Antibody substitutions against an LprI-like protein

The target is a Hyphomicrobiales protein containing a lysozyme inhibitor LprI-like N-terminal domain. Its site is mostly helical and mixes hydrophobic with charged side chains.

Target sequence: MCAWRIALMTAAALTGAAVSAHAGDQGDPELSCDGSTYEMVECLQAKTAQWDQRMNAAYQRMRNAGPVKQREQLLQAQRLWIQYRDANCLYYGLGDGTIARIEAGDCMYQMTKARALELEGKEDRN

Starting antibody Fv: VH: QVQLVQSGAEVKKPGASVKVSCKAFGYTPGLDLTHWVRQAPGQGLEWVGWISPTIGFTNYAQKFQGRVTMTRDTSISTAYMELSRLRSDDTAVYYCARDSLLKFGLDIWGQGTMVTVSS VL: DIQMTQSPSSVSASVGDRVTIACRASESIYEFLNWYQQRPGKAPQLLIYAASKLHSGVPSRFSGSGSGTDFTLTINSLQPEDFATYYCQQEYNNAVTFGGGTKLEIK

Structure prediction before any mutation:
């Protein structure tokens, strides 16, 4: 899911603005990230930070609920997911030029948002 | 507190190797690169290379290709720089510094490690 | 390889003076130019990023300008703590290059 979505976001960022315009719909501060390269990156970091807080909150609540084996497996899953997200988004950041940092920032934002929503959805099934 | 803490000063003879460590506190490396920058006495800053602590990829300045090896140990949040076949003109303070690819500039620097190469 | 040329190599000035330091890149680096301050015996510290943006905690007497190949650091109304060496550095690509430095000395 994440690698495929990141590729779509990368292609949309290179060919048009339509994808970036939808990044802020679910309670995000500032609905779009625009301006200079560094302004776009700072905006994406701020959005990522908010979703990171939601993701970690859901993770911590799930670590304290449900069967012990499931809680232990959640720890392993989350650790591996963080490693995967970071490796996946680093791929974009190692490119040349200004677009690389925007793509890495968008990757971090989209993946962290998606994981937060996934964990919140799992928590609700209790 | 976000900080980088480096290993202590080293005195080496020509032809030896030195390995300097850089331990990160107060943040998860994620997309960060760890740069190594050196400064000979009375001289300017010279970039040696970088390592991604997350995946271990490296990029070395051409001057150091074949003599420098950068590694990391993710379990203790530590990056390493090893410089081999030392010469007297390798005498310098060696700094590690953080490059957050989601920000700009080298915003966190280690305290520096003095490496002295003399007979 | 992007070469960074800094001038002057040193400057003598008095407290209260205005100082300008230049940095030139061998090819366009757009706005991806950073400035560092290094006090004697200390590690460098980030001063300005993206050519003109002040890093957190940097006094407003510091300013940066430029884009493309030509960049300027300006210090208005020098203070005693500003006597240091200043470096520019490009980050347009993942291979970092520093300028040669400008030593700012008290007159």

HC and LC mark the antibody's heavy and light chains, and residues without either label belong to the target. Numbering is sequential along each chain. Every structure and every effect on binding is a computational prediction, with nothing measured. Each design is compared with the parent, the best so far, and its substitutions carry forward only if it ranks higher.

1. Q: What does HC K103→R/G105→I do to the starting antibody? A: It ranks far higher and becomes the parent. In CDR-H3, HC R103 trades packing against Q45 for V41, keeps a backbone hydrogen bond to R101 and adds a salt bridge to E42. HC I105 reaches Y38, where glycine had no stable contact. Charge pairing and hydrophobic packing may both help, but the pose shifts and neither substitution is isolated.

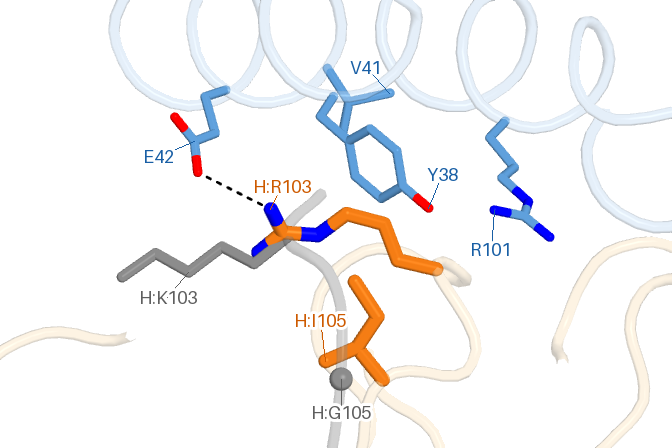
HC K103→R/G105→I near Y38, V41, E42 and R101, with the old binder overlaid on the new pose, old side chains gray, new ones orange and target residues blue. These views use one predicted model apiece and draw its polar contacts as dashes; a bond that most other predictions lack is treated as absent in the text.

2. Q: How does HC P53→S fare in CDR-H2? A: It ranks far lower. The proline has no stable target contact, and the variant cannot be placed reliably. Proline's rigidity may support the loop's shape.

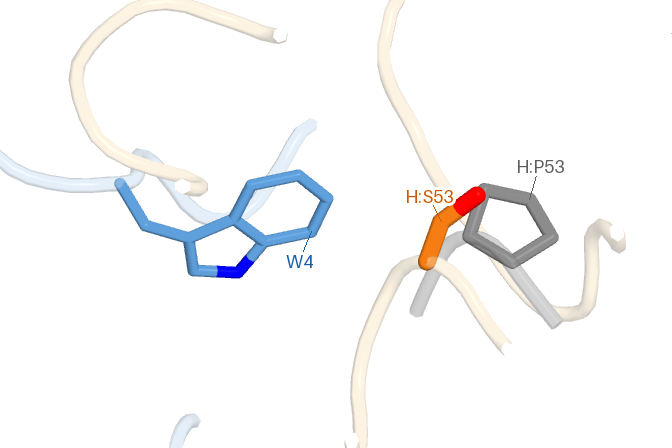
HC P53→S, shown with target W4.

3. Q: What about HC T54→E/S100→L? A: The pair is predicted to be very damaging. In the parent, HC T54 of CDR-H2 hydrogen-bonds to D86, while HC S100 of CDR-H3 makes no lasting contact. Glutamate might repel D86, but with both changes present and the pose uncertain, the cause stays open.

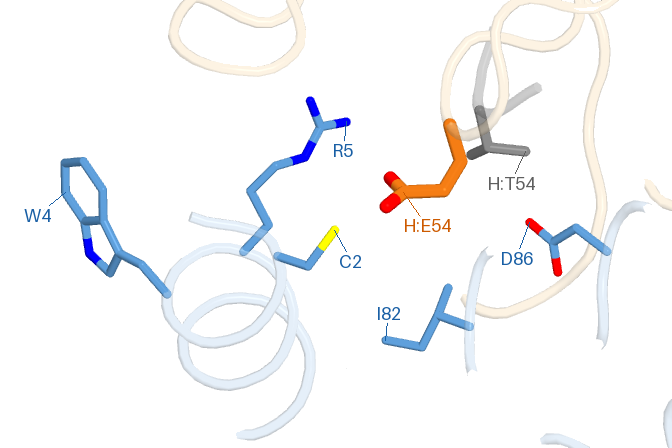
HC T54→E, shown with target C2, W4, R5, I82 and D86.

4. Q: What follows from LC F32→M in CDR-L1? A: It is predicted to be tolerated, and the parent stays. Phenylalanine lies against T37, Y38 and T98, whereas methionine meets G97, T98 and R101. New packing may offset the loss of the salt bridge from LC E91 to R101.

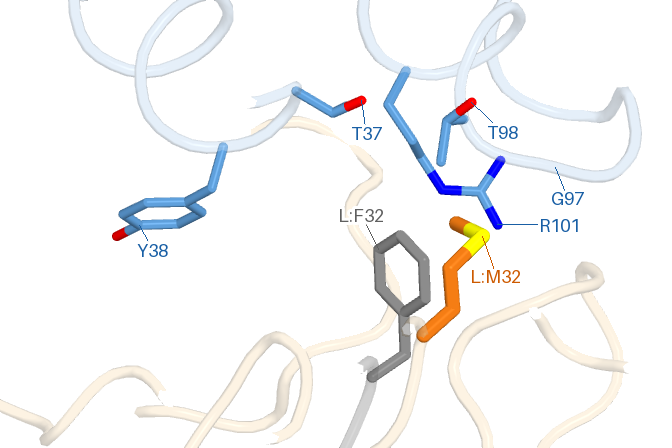
LC F32→M, shown with target T37, Y38, G97, T98 and R101.

5. Q: How does LC N94→V in CDR-L3 compare? A: It is predicted to bind more weakly. Asparagine hydrogen-bonds to R101 and the G97 backbone, which valine's side chain cannot do. Valine rests against L94 in a shifted pose, apparently a poor exchange.

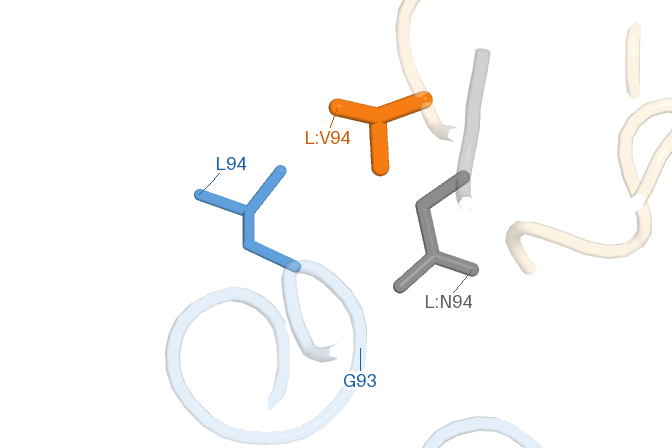
LC N94→V near target G93 and L94, with the old binder overlaid on the new pose.

6. Q: What happens with LC F32→W? A: The design ranks far lower. The parent's ring touches T37, Y38 and T98, but no dependable pose emerges for the larger tryptophan, so contacts cannot explain the drop.

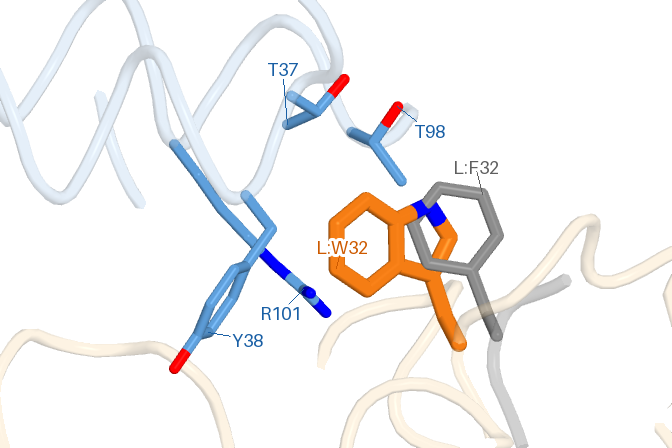
LC F32→W, shown with target T37, Y38, T98 and R101.

7. Q: And HC P53→L? A: It is predicted to be very damaging. Neither residue holds a target contact, yet LC N94 loses its hydrogen bonds to G97 and R101. Since serine also fares badly, the proline probably has a structural role.

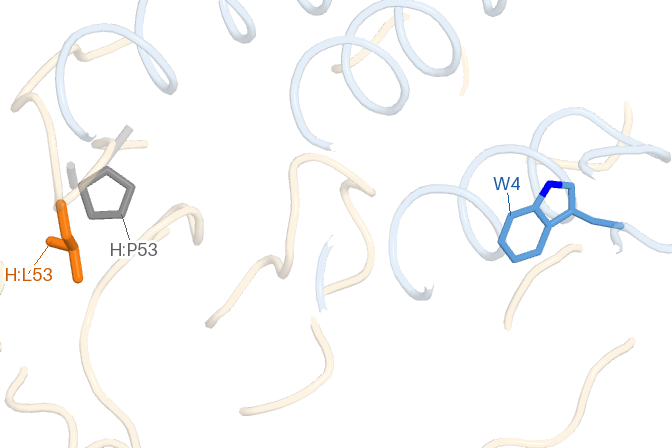
HC P53→L, shown with target W4.

8. Q: Where does HC R103→K/LC K53→R rank? A: It ranks lower. HC K103 still touches V41 but loses the E42 salt bridge and the backbone bond to R101. LC R53, in CDR-L2, gains a hydrogen bond to S36 and a salt bridge to E39. The losses, which extend to packing against L90 and L94, seem to outweigh these gains.

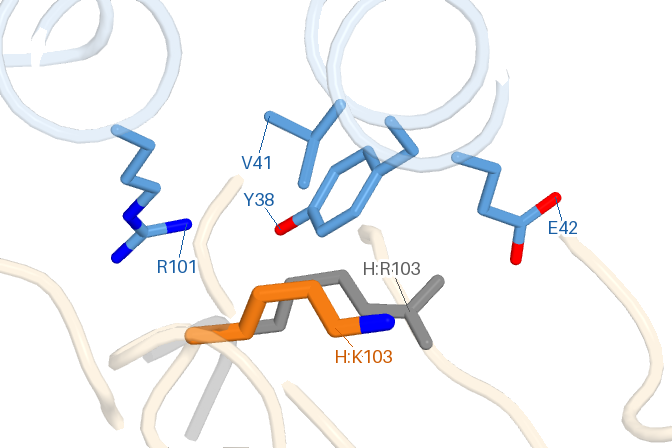
HC R103→K, shown with target Y38, V41, E42 and R101.

9. Q: What does HC L101→F do in CDR-H3? A: It is predicted to bind more tightly and becomes the parent. Leucine touches V41 and Q45, and phenylalanine extends that reach to L44, T48, G105 and M108. The broader ring plausibly covers this largely nonpolar surface better. Meanwhile, HC R103 exchanges its E42 salt bridge for a hydrogen bond to Q45.

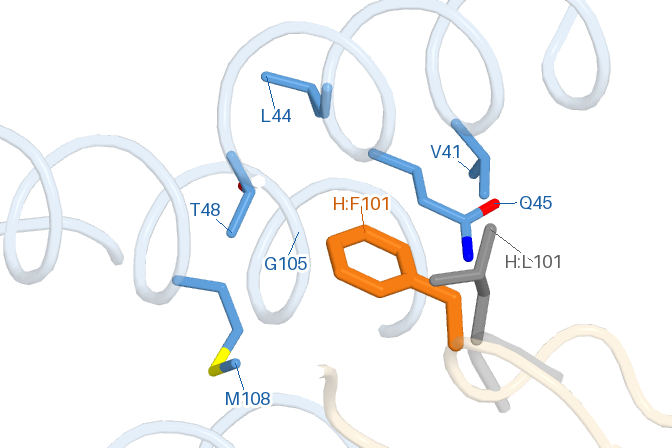
HC L101→F, shown with target V41, L44, Q45, T48, G105 and M108.

10. Q: How does HC R103→W fare? A: It ranks far lower. Tryptophan lies against T37, Y38, V41 and R101, but the hydrogen bond to Q45 and the backbone bond to R101 disappear. HC S100 also loses its bond to Q45. Bulk seems a poor replacement for these polar links.

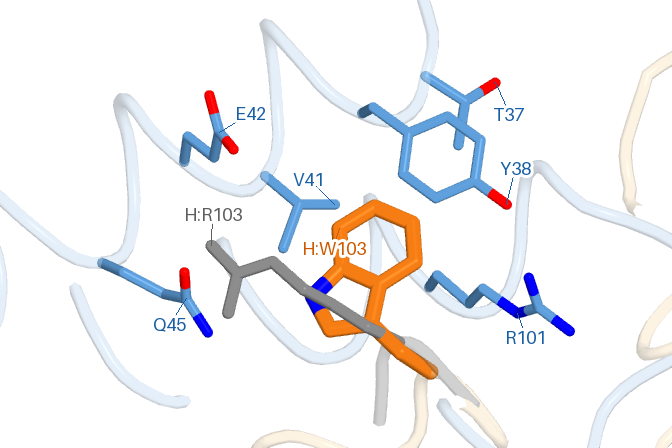
HC R103→W, shown with target T37, Y38, V41, E42, Q45 and R101.

11. Q: What comes of HC I55→M/LC N94→W? A: The design is predicted to bind much more weakly. In CDR-H2, methionine keeps D86 and A87 but trades L90 for Q83. Tryptophan, like valine earlier, gives up hydrogen bonds to G97 and R101 for packing against L94. That loss may contribute, though either substitution could be responsible.

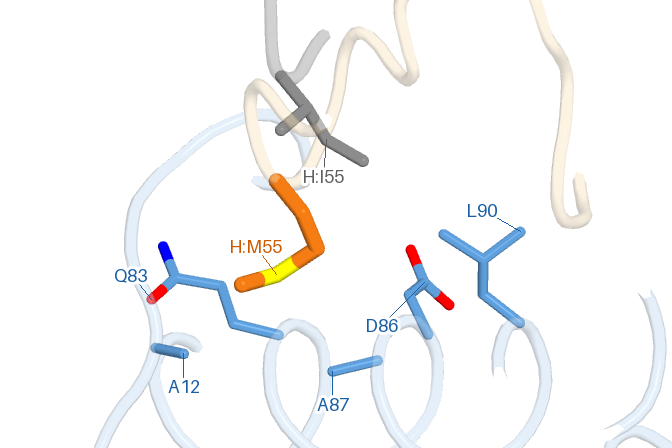
HC I55→M, shown with target A12, Q83, D86, A87 and L90.

12. Q: What about HC I55→V/LC E91→R? A: It ranks lower. The shorter valine no longer reaches L90. In CDR-L3, arginine replaces a salt bridge to R101 with a nearby like charge. Repulsion is a likely contributor, but its effect cannot be separated from the lost packing.

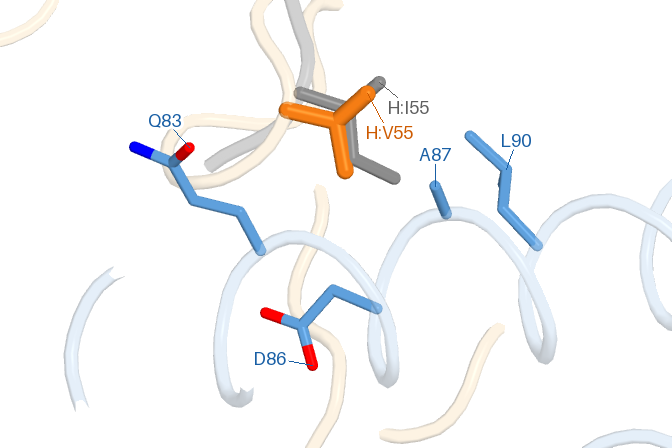
HC I55→V, shown with target Q83, D86, A87 and L90.

13. Q: How does HC S52→L in CDR-H2 compare? A: It is predicted to be advantageous and is carried forward. Serine only grazes L90, while leucine packs against it, probably a better match for that hydrophobic side chain. HC L31 and HC I55 give up L90, and the latter gains Q83.

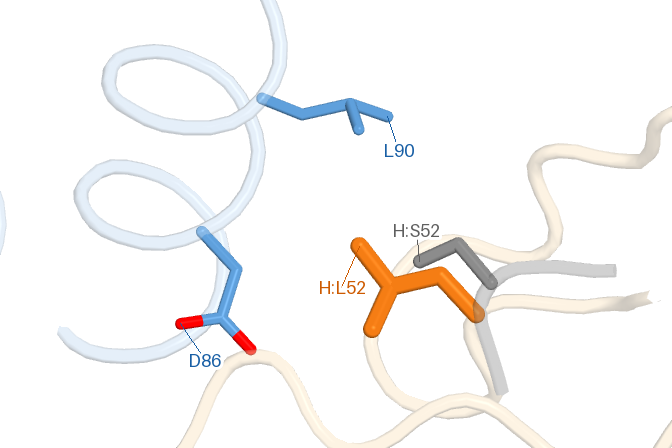
HC S52→L, shown with target D86 and L90.

14. Q: What does HC F104→M do in CDR-H3? A: It ranks about level with the parent and is not kept. Both side chains merely brush R101, suggesting that this position now contributes little directly.

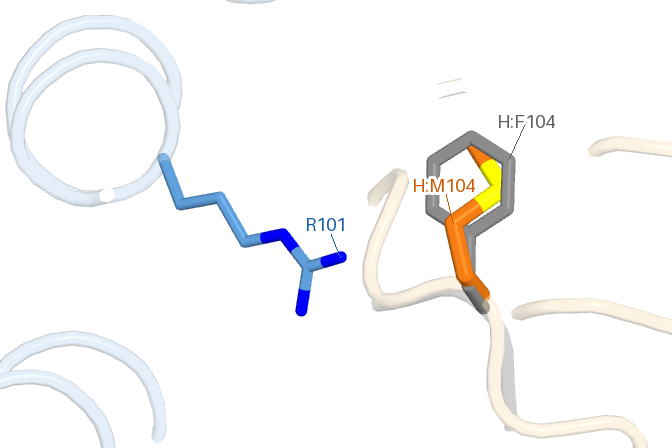
HC F104→M, shown with target R101.

15. Q: And LC E91→Y/Y92→E? A: The pair is predicted to be tolerated, without replacing the parent. LC Y91 lacks glutamate's salt bridge and backbone bond to R101, and LC E92 lacks tyrosine's packing against T98. The contacts do not explain why these losses cost so little.

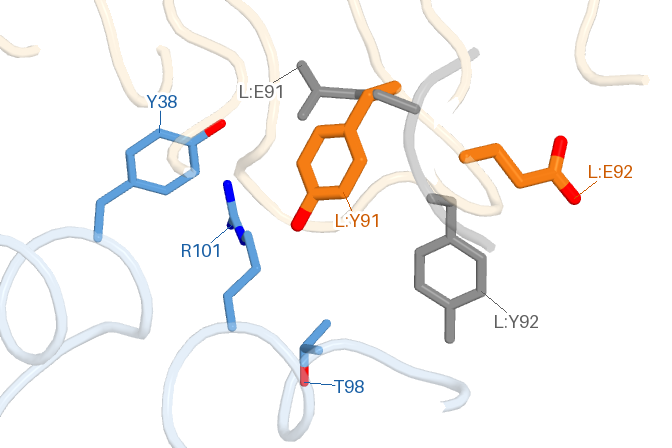
LC E91→Y/Y92→E, shown with target Y38, T98 and R101.

16. Q: How does LC F32→W fare on the current parent? A: It ranks about the same, so the parent stays. Tryptophan retains T37 and T98 and adds Y38 and R101, without evident benefit. The contrast with design 6 suggests that its effect depends on the heavy chain, which now carries HC F101 and HC L52.

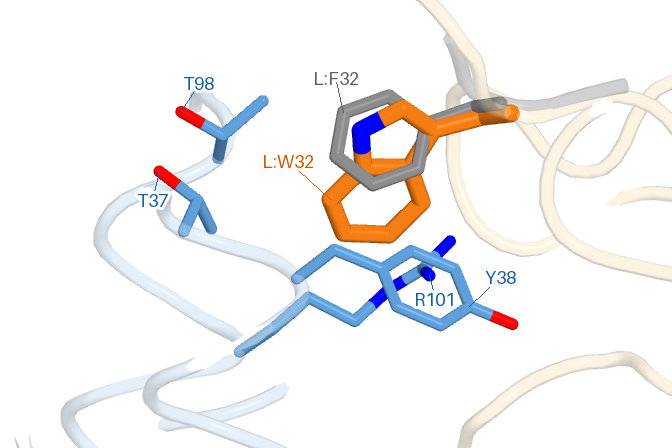
LC F32→W, shown with target T37, Y38, T98 and R101.

17. Q: What happens with HC F57→Y/D99→S plus LC F32→W/E91→D? A: The design ranks higher and becomes the parent. HC Y57 in CDR-H2 keeps L90 and L94, while HC S99 in CDR-H3, like the aspartate, has no stable contact. LC W32 adds Y38, V41 and R101, and LC D91 preserves the salt bridge and backbone bond to R101. The pose shifts, with HC F101 leaving V41 and L44 for L90 and G93. No single substitution can take the credit.

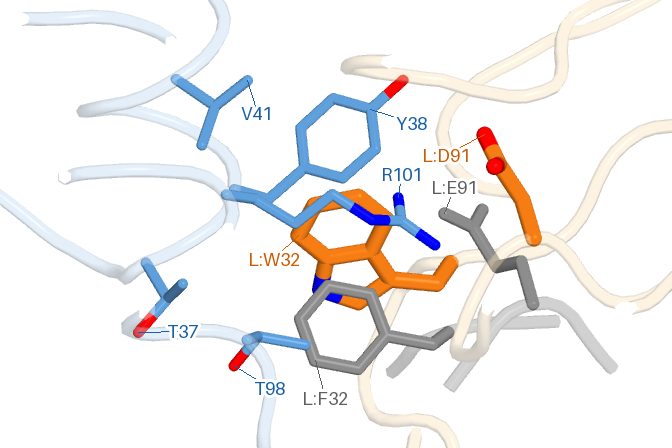
LC F32→W/E91→D, shown with target T37, Y38, V41, T98 and R101.

Design 17 is the best overall and ranks far above the start, with a confidently predicted interface. It carries HC S52→L/F57→Y/D99→S/L101→F/K103→R/G105→I and LC F32→W/E91→D.

Final sequence: VH: QVQLVQSGAEVKKPGASVKVSCKAFGYTPGLDLTHWVRQAPGQGLEWVGWILPTIGYTNYAQKFQGRVTMTRDTSISTAYMELSRLRSDDTAVYYCARSSFLRFILDIWGQGTMVTVSS VL: DIQMTQSPSSVSASVGDRVTIACRASESIYEWLNWYQQRPGKAPQLLIYAASKLHSGVPSRFSGSGSGTDFTLTINSLQPEDFATYYCQQDYNNAVTFGGGTKLEIK

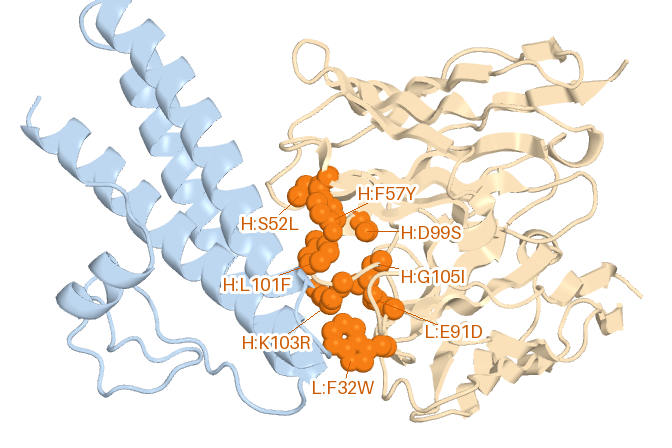
The final complex, with the target pale blue, the binder pale orange and side chains changed from the start as orange spheres.

For this target, the predictions favor hydrophobic cover around L90, G93 and L94, supplied by leucine at HC 52 and aromatic rings at HC 57 and HC 101. Nearby, HC T54 hydrogen-bonds to D86 and HC I55 packs against it. They also favor arginine at HC 103, facing Y38, E42 and Q45. Around R101, the best design places an aromatic ring at LC 32 and an acid at LC 91, though neither appears indispensable.

The predictions argue against replacing HC P53, putting hydrophobic side chains at LC 94 or placing tryptophan at HC 103. Like charges beside D86 or R101 also look unfavorable, although that evidence comes only from paired substitutions. Tryptophan at LC 32 needs to be judged afresh on each parent.